Mutating a nanobody against a fungal CENP-V/GFA domain

A proline in a short helix marks this site on a CENP-V/GFA domain-containing protein from Sistotremastrum. Its ring offers a small nonpolar surface, next to a glutamine that can donate and accept hydrogen bonds. All structures and effects on binding described here came from computational prediction, and none was measured.

Target sequence: MSTPAAAEPASQTYKGHCHCGKFAYEFKHPSLDEYKAMTCNCSICSRKAYVHSKFLPVDDITFTSGSREELSKYIWKNGVVHHLFCPVDGCAVGAYVAPQNAMSINLNNVEDIDIAKVDKFMNNGKDS

Starting nanobody: QVQLQESGGGLVQAGGSLRLSCAASGRDSSVTTMGWFRQAPGKEREFVAAVNLKNGETYNADSVKGRFTISRDNAKNTVSLQMNSLKPEDTAVYYCAAAWLSSRSPGILYYWGQGTQVTVSS

Computed backbone of the complex, before any changes:
């Protein structure tokens, strides 16, 4: 083959922000053209309309405005999951999983992507 | 399916030590994390410590950092929590938990043990 095998997706830097701009952040992620993002039919994910990135260690996410600690949180699943959102405009930023110290980013907040074209699969979560 | 059984709880004086163990039985190759949560009377369950089963990295809640150490048997089916310098506020039911998180499915399922009581007297 004259071209390299695509053994792993190339990573690139993505930027996201809430609508009001109080929170802005950057993270490296495999190309969203080649990533199948998760949606979830559980009651909280449905209401927040998440399109989840892969779960990233929190230290791999850089806030350029605000900080993760300033986000509002809704604690769920016996302390396991914290749903993080902007206290000003309510934008769902992501889901933090405490025992893994990692979080997803809500891809609806990411700049310069066409979210309708991101390939998606539905995780069959249980109603709470 | 994974079943979790805690052991090692009990009564101890402040400043003392306890070692909790959690044995996992059954099979779920997608489990990526095991750890401990605790719940004191009238309080919400809170995270204590966890270990990543793939790379061995550990993470402790700030309230127990420096005092508690989570460890894993190389067989990957047993985790232990060494609790040193115990304080009365560590009194709680301690639950072992096992979970998975994959890049394909964030439907994190947590298997929970029945809990073991730790009581720290002053």
């Amino acid at each position: 083959m004259s071209t390299p095998a695509a053994a792993e997706p190339a990573s690139q830097t993505y930027k996201g922000h809430c609508h009001c701009g109080k929170f802005a952040y950057e993270f490296k992620h495999p190309s969203l053209d080649e990533y199948k993002a998760m949606t979830c039919n559980c009651s909280i994910c449905s209401r927040k309309a998440y399109v989840h990135s892969k779960f990233l260690p929190v230290d791999d996410i850089t806030f350029t405005s605000g900080s993760r600690e300033e986000l509002s949180k809704y604690i769920w699943k016996n302390g396991v999951v914290h749903h993080l959102f902007c206290p000003v405009d309510g934008c769902a930023v992501g889901a933090y999983v405490a025992p893994q110290n990692a979080m997803s980013i809500n891809l609806n907040n990411v700049e310069d992507i066409d979210i309708a074209k991101v390939d998606k699969f539905m995780n069959n979560g249980k109603d709470s | 399916q994974v079943q979790l059984q805690e052991s090692g709880g009990g009564l101890v004086q402040a400043g003392g030590s306890l070692r909790l163990s959690c044995a996992a039985s059954g099979r779920d190759s997608s489990v990526t994390t095991m750890g401990w949560f605790r719940q004191a009377p009238g309080k919400e369950r809170e995270f204590v410590a966890a270990v990543n089963l793939k790379n061995g990295e550990t993470y402790n809640a700030d309230s127990v950092k420096g005092r508690f150490t989570i460890s894993r048997d190389n067989a990957k089916n047993t985790v232990s929590l060494q609790m040193n310098s115990l304080k009365p506020e560590d009194t709680a039911v301690y639950y072992c938990a096992a979970a998975w998180l994959s890049s394909r499915s964030p439907g994190i399922l947590y298997y929970w043990g029945q809990g073991t009581q730790v009581t720290v007297s002053s």

Residues are numbered sequentially along each chain, not by an antibody scheme, and all mutations are in the nanobody. In the starting design, the first running best, nanobody residues Thr33, Phe37, Phe47, Ala50 and Tyr110 surrounded target Pro99, while CDR3 reached toward target Met38 and Phe55.

Step 1. S30R/G107R/I108V altered CDR1 Ser30, which had no steady contact, and two CDR3 residues: Gly107 grazed target Asn123, and Ile108 lay against target Val97. Predicted affinity decreased, and the starting design was kept. The variant could not be placed on the target with confidence, so the cause remained uncertain, although an arginine may be hard to fit where a glycine stood.

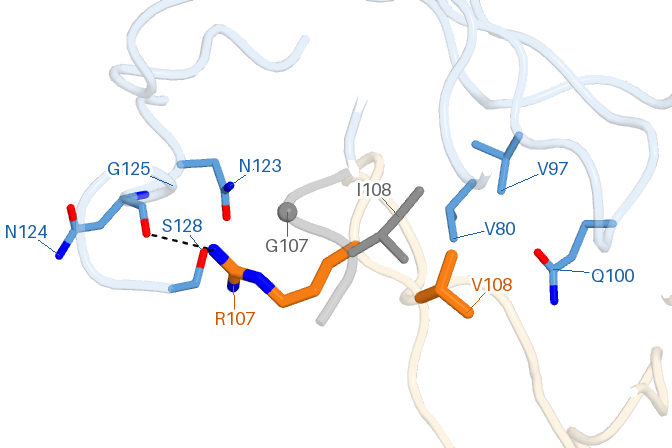
I108V and G107R near target Val80, Val97, Gln100 and Asn123, with old side chains gray, new ones orange and target residues blue. Only one of the repeated predictions is pictured each time, with dashes for its possible hydrogen bonds; the description keeps to bonds found in a majority of the models.

Step 2. E57W/A99M replaced Glu57 in CDR2 and Ala99 in CDR3, neither in steady contact with the target. Predicted binding was stronger, and this became the running best. Trp57 rested on target Asn101 and Met99 on target Pro99. The pose shifted, giving framework Phe47 a backbone hydrogen bond to target Asn78 and moving nanobody Tyr59 onto target Ala98. The larger side chains probably filled unused space, though their contributions could not be separated.

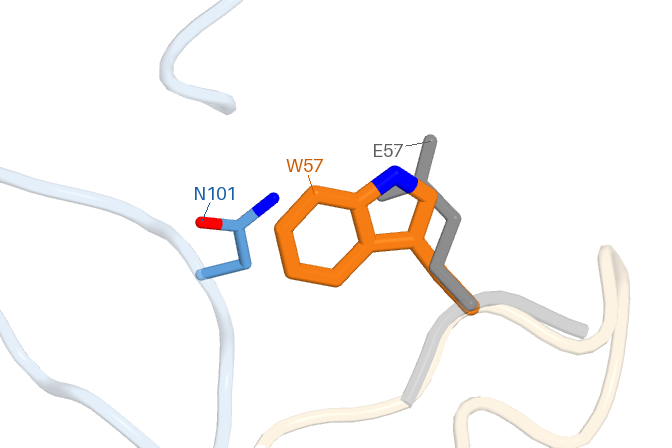
E57W beside target Asn101, with the old nanobody laid onto the new pose.

Step 3. A50G/R104S/S105N changed CDR2 Ala50, which met target Pro99, along with CDR3 Arg104, which brushed target Phe121, and Ser105, which had no lasting partner. The variant was predicted to bind more weakly and was dropped. Gly50 and Ser104 made no steady contact, and Asn105 only grazed target Asn123. Removing the alanine methyl group may have left a gap against the proline ring.

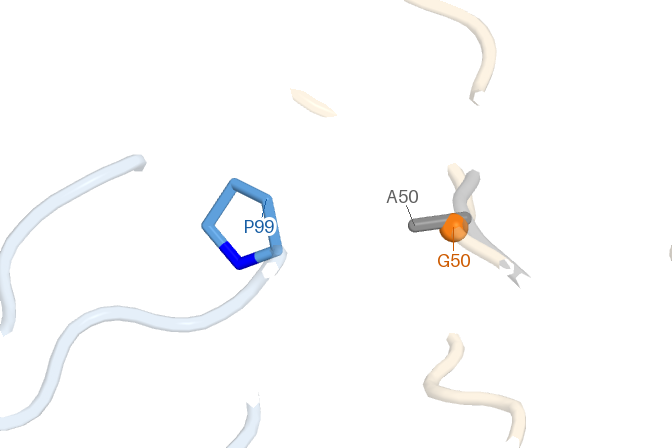
A50G next to target Pro99.

Step 4. S29T/S105V/P106K exchanged two noncontacting serines, in CDR1 and CDR3, and Pro106, which lay on target Met38. Predicted affinity was essentially unchanged, so the running best stood. Lys106 still met Met38, reached target Phe121 and hydrogen-bonded to target Tyr35, while Val105 skimmed target Asn123. The cost of confining a flexible, charged side chain may have offset the added contacts.

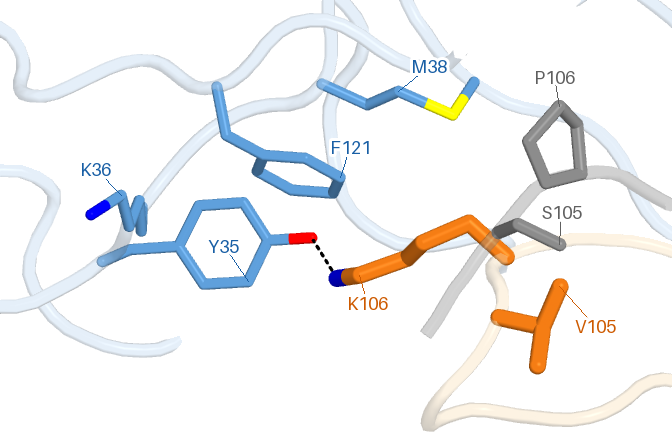
P106K and S105V with target Tyr35, Lys36, Met38 and Phe121, the old nanobody laid onto the new pose.

Step 5. A50E/Y59N/S105R affected Ala50 and Tyr59, the CDR2 residues against target Pro99 and Ala98, and the free Ser105. Predicted affinity decreased sharply, and the variant was discarded. No reliable pose emerged. Plausibly, a charged glutamate did not suit the nonpolar proline, and asparagine could not cover what the tyrosine ring had covered.

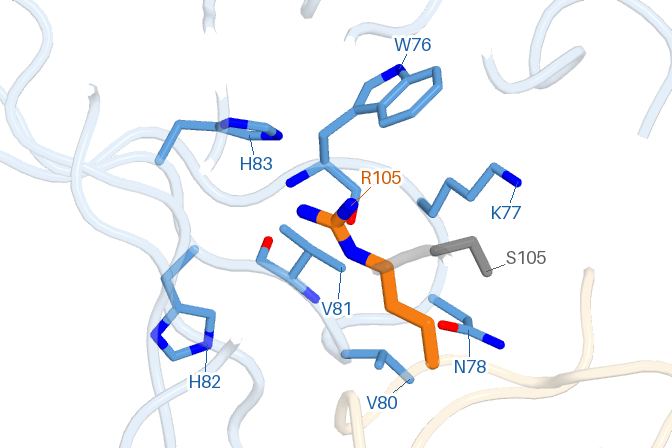
S105R with target residues Trp76 to Asn78 and Val80 to His83, the variant laid onto the earlier pose.

Step 6. W57I/R104L/Y110V replaced Trp57, on target Asn101, and two CDR3 residues that lightly touched target Phe121 and Val80, respectively. The set was expected to reduce affinity and was not kept. Ile57 and Val110 lost their contacts, and Leu104 only brushed target Tyr35 and Met38. The pose moved, breaking the hydrogen bonds from nanobody Thr32 and Thr33 to target Gln100 and from Phe47 to target Asn78. The aromatic rings may have helped hold the earlier orientation.

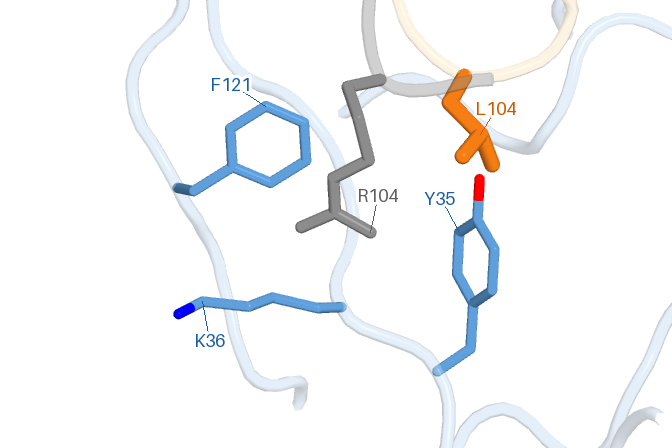
R104L near target Tyr35, Lys36 and Phe121.

Step 7. S103N/S105V/P106L changed three CDR3 residues, of which only Pro106 had a steady partner, target Met38. Predicted affinity increased, and all three mutations were carried forward. Leu106 stayed on Met38, Val105 grazed target Asn123, and Asn103 made no steady contact. These similar contacts did not explain the gain, though leucine may have fitted the methionine better or freed the loop from proline's constraint.

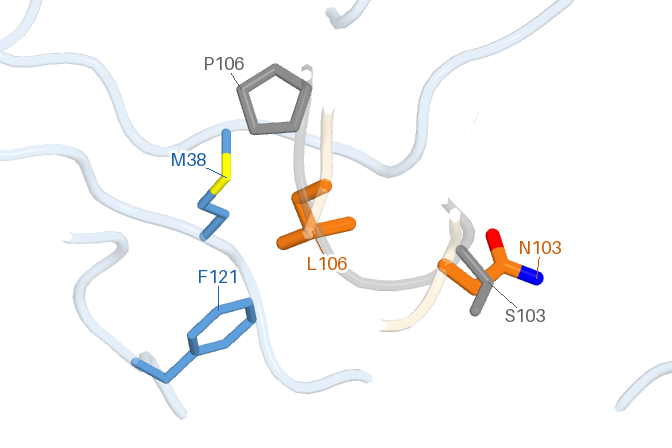
P106L and S103N with target Met38 and Phe121, the old nanobody laid onto the new pose.

Step 8. T33V/W57Y/L106P altered CDR1 Thr33, hydrogen-bonded to target Gln100, together with Trp57 on target Asn101 and Leu106 on target Met38. Predicted binding was weaker, leaving the running best in place. Val33 only skimmed target Pro99, and Tyr57 lost its contact, although Pro106 met target Met38 and Phe55. In the shifted pose, the hydrogen bonds made by nanobody Thr32 and Phe47 also disappeared, so lost polar anchoring probably contributed.

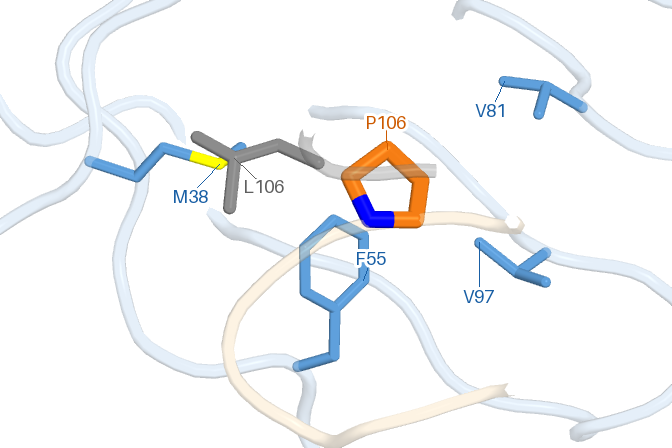
L106P among target Met38, Phe55, Val81 and Val97, with the old nanobody laid onto the new pose.

Step 9. T32Q/L101P/I108F involved CDR1 Thr32, which hydrogen-bonded to target Gln100, and two CDR3 residues. Leu101 covered target Phe55, Val97 and Gln100, and Ile108 met target Val80, Val97, Pro99 and Gln100. The variant was predicted to bind much more weakly and was set aside. Phe108 kept the same partners, but Gln32 lost the hydrogen bond and Pro101 retained only Gln100. Proline probably left the Phe55 and Val97 patch uncovered and may have distorted the loop.

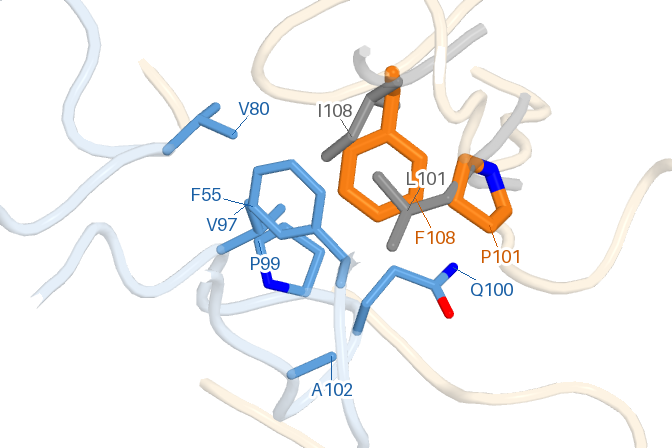
I108F and L101P facing target Phe55, Val80, Val97, Pro99 and Gln100.

Step 10. T33V/Y59F/L101Y replaced Thr33, bonded to target Gln100, Tyr59, on target Ala98, and Leu101, on target Phe55, Val97 and Gln100. A large decrease in predicted affinity followed, and the running best was retained. Phe59 kept its contact, while Val33 traded the hydrogen bond for contact with target Pro99. Tyr101 missed Val97, and nanobody Ile108 withdrew from Pro99 and Gln100. Despite new hydrogen bonds elsewhere in CDR3, the flat ring may have fitted less well than branched leucine.

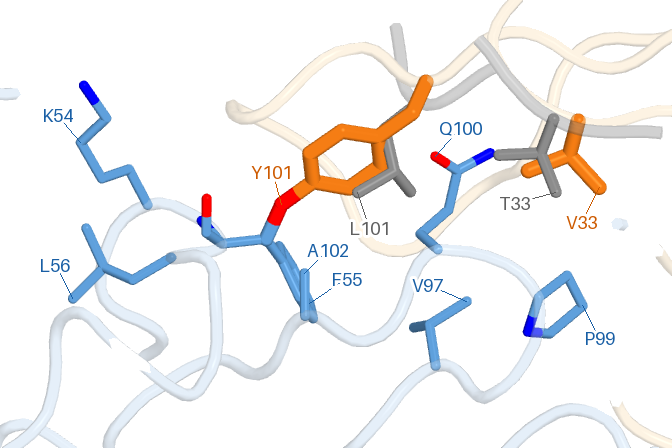
L101Y and T33V near target Phe55, Val97, Pro99 and Gln100.

Step 11. W57Y/V105S/I108V shortened Trp57, on target Asn101, Val105, at the edge of target Asn123, and Ile108, against target Val80, Val97, Pro99 and Gln100. These mutations were expected to reduce affinity and were not adopted. Tyr57 kept Asn101 and added a hydrogen bond to it, but Ser105 and Val108 made only glancing contacts. Looser packing at position 108 may have outweighed the new bond.

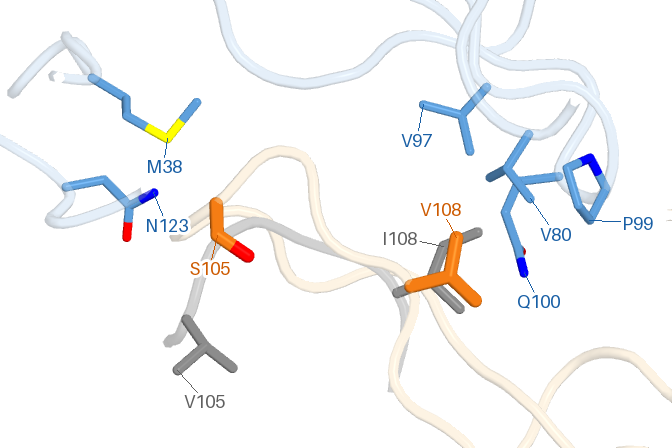
I108V and V105S with target Met38, Val80, Val97, Pro99, Gln100 and Asn123.

Step 12. T32D/S102D/L109G changed Thr32, a hydrogen-bond partner of target Gln100, and two CDR3 residues without steady contacts. The variant was predicted to bind more tightly and became the running best. Asp32 preserved the bond, Asp102 brushed target Phe55, and Gly109 made no steady contact. Nanobody Asn103 settled on Phe55, Thr33 exchanged its hydrogen bond for packing on target Pro99 and Gln100, and Ile108 left those two residues. A carboxylate is a good acceptor for the glutamine amide, but a reshaped CDR3 could equally have been responsible.

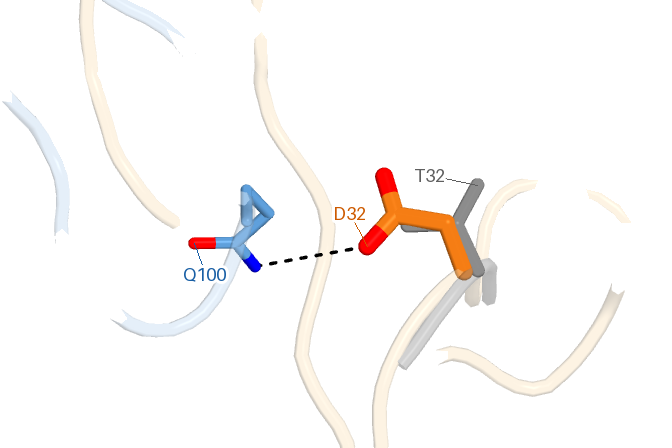
T32D beside target Gln100.

Step 13. D32N/L106P/G107R replaced Asp32, bonded to target Gln100, Leu106, now against target Met38, His52, Lys54 and Phe55, and Gly107, which grazed Phe55. Predicted affinity decreased, so the running best remained. Asn32 still bonded to Gln100, but Pro106 kept only Met38 and Phe55, Arg107 found no partner, and nanobody Asn103 left Lys54. The loop seemed to cover this patch less fully.

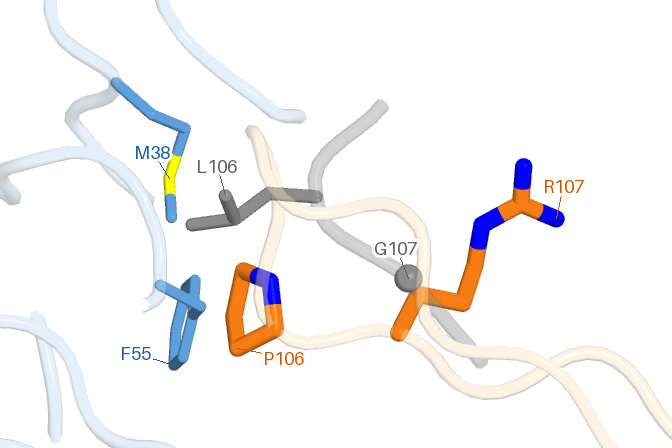
L106P and G107R with target Met38 and Phe55, the old nanobody laid onto the new pose.

Step 14. W57M/D102T/V105L exchanged Trp57, on target Asn101, and Asp102 and Val105, which lightly touched target Phe55 and Met38, respectively. Predicted binding was much weaker, and the variant was dropped. Leu105 lay against both Met38 and Phe55, but Met57 and Thr102 had no steady contacts, and nanobody Tyr59 moved from target His82 and Ala98 to Asn101. Losing the broad indole ring may have unsettled CDR2.

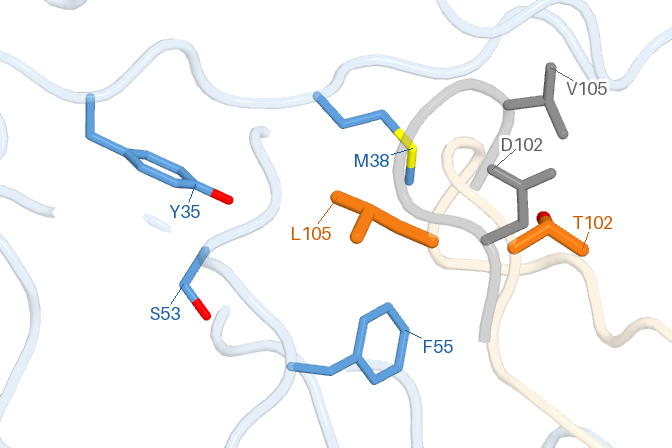
V105L and D102T near target Tyr35, Met38, Ser53 and Phe55, with the old nanobody laid onto the new pose.

Step 15. T33S/N103L/G107T altered Thr33, on target Pro99 and Gln100, Asn103, which met target Lys54 and Phe55 and hydrogen-bonded to the Phe55 backbone, and Gly107, which grazed Phe55. The variant was predicted to bind more weakly and was not kept. Ser33 bonded to Gln100, and Thr107 skimmed target Asn123. Leu103 lost the backbone bond and lay on target Phe55, Val97 and Gln100, while nanobody Leu101 left the first two. The new leucine apparently displaced an existing contact instead of adding one.

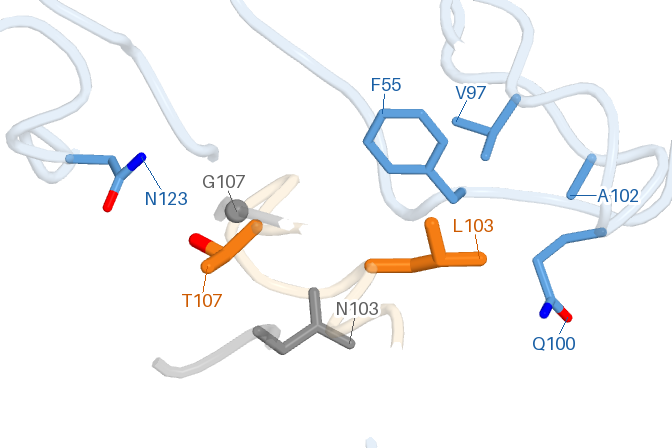
N103L and G107T with target Phe55, Val97, Gln100 and Asn123, the old nanobody laid onto the new pose.

Step 16. W57L/R104I/Y110W replaced Trp57, on target Asn101, Arg104, which brushed target Phe121, and Tyr110, which brushed target Asn78 and Val80. Predicted affinity decreased greatly, and the running best stood. Ile104 met target Phe55 and Val97, and Trp110 met Val80, but Leu57 lost contact. As the pose shifted, nanobody Phe47 lost its bond to Asn78 and Tyr59 left target His82 and Ala98. The new CDR3 packing apparently could not compensate.

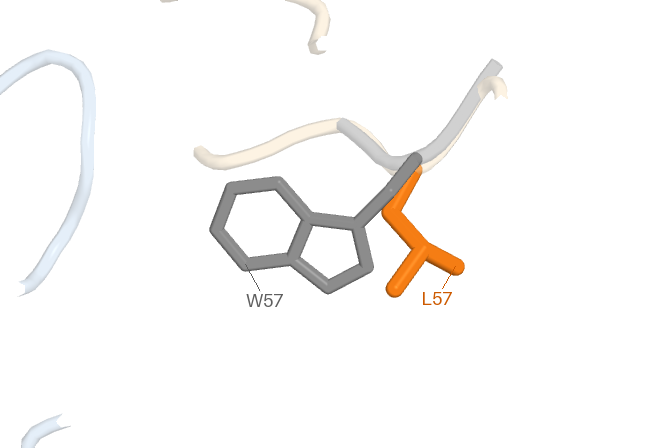
W57L, with the old nanobody laid onto the new pose and no target residue close enough to draw.

Step 17. S30R/T33V changed two CDR1 residues, the noncontacting Ser30 and Thr33, which lay on target Pro99 and Gln100. Predicted binding was about the same, and the running best was kept. Arg30 made no steady contact, and Val33 kept both partners, with some rearrangement of CDR3 contacts. Valine resembles threonine in shape, and the hydroxyl, no longer hydrogen-bonded to the target in this background, was probably dispensable.

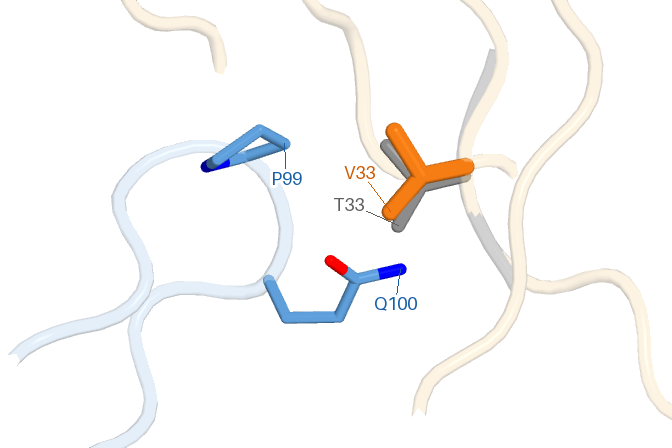
T33V against target Pro99 and Gln100.

The best design overall came from step 12 and carried T32D/E57W/A99M/S102D/S103N/S105V/P106L/L109G. It was predicted to bind far more tightly than the starting nanobody, with a confidently modelled interface.

Final nanobody: QVQLQESGGGLVQAGGSLRLSCAASGRDSSVDTMGWFRQAPGKEREFVAAVNLKNGWTYNADSVKGRFTISRDNAKNTVSLQMNSLKPEDTAVYYCAAMWLDNRVLGIGYYWGQGTQVTVSS

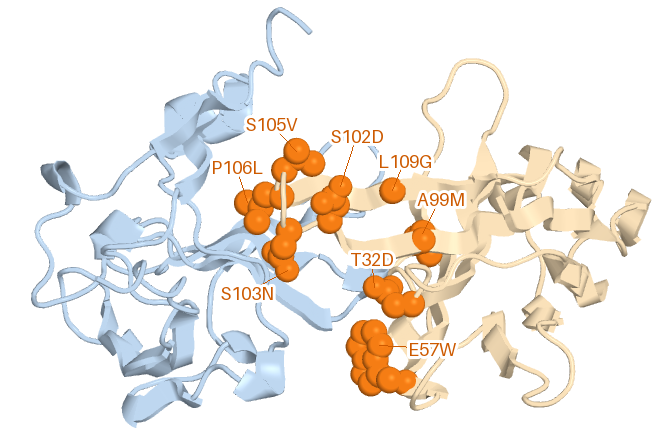
The final complex, with the target pale blue, the nanobody pale orange and side chains that differ from the start as orange spheres.

The predictions favor close, uncharged packing around target Pro99, supplied by nanobody Thr33, Phe47, Ala50 and Met99, with valine apparently tolerated at 33 in the final background. Target Gln100 suits a short hydrogen-bonding partner such as nanobody Asp32. Aromatic side chains are favored in CDR2, with Trp57 on target Asn101 and Tyr59 on target His82 and Ala98. Every variant that replaced Trp57 had weaker predicted binding, though each carried other mutations.

In CDR3, the predictions favor branched nonpolar side chains: Leu101 on target Phe55 and Val97, Leu106 on target Met38, His52, Lys54 and Phe55, and Ile108 on target Val97. Polar contacts complete the interface, with nanobody Asn103 bonded to the target Phe55 backbone, Phe47 to the target Asn78 backbone, and framework Asp62 forming a salt bridge with target Lys73. With the caution that mutations were always combined, the predictions argue against glycine or glutamate at nanobody position 50, proline or tyrosine at 101, larger residues at 107, valine at 108, and added nonpolar bulk that displaces existing contacts.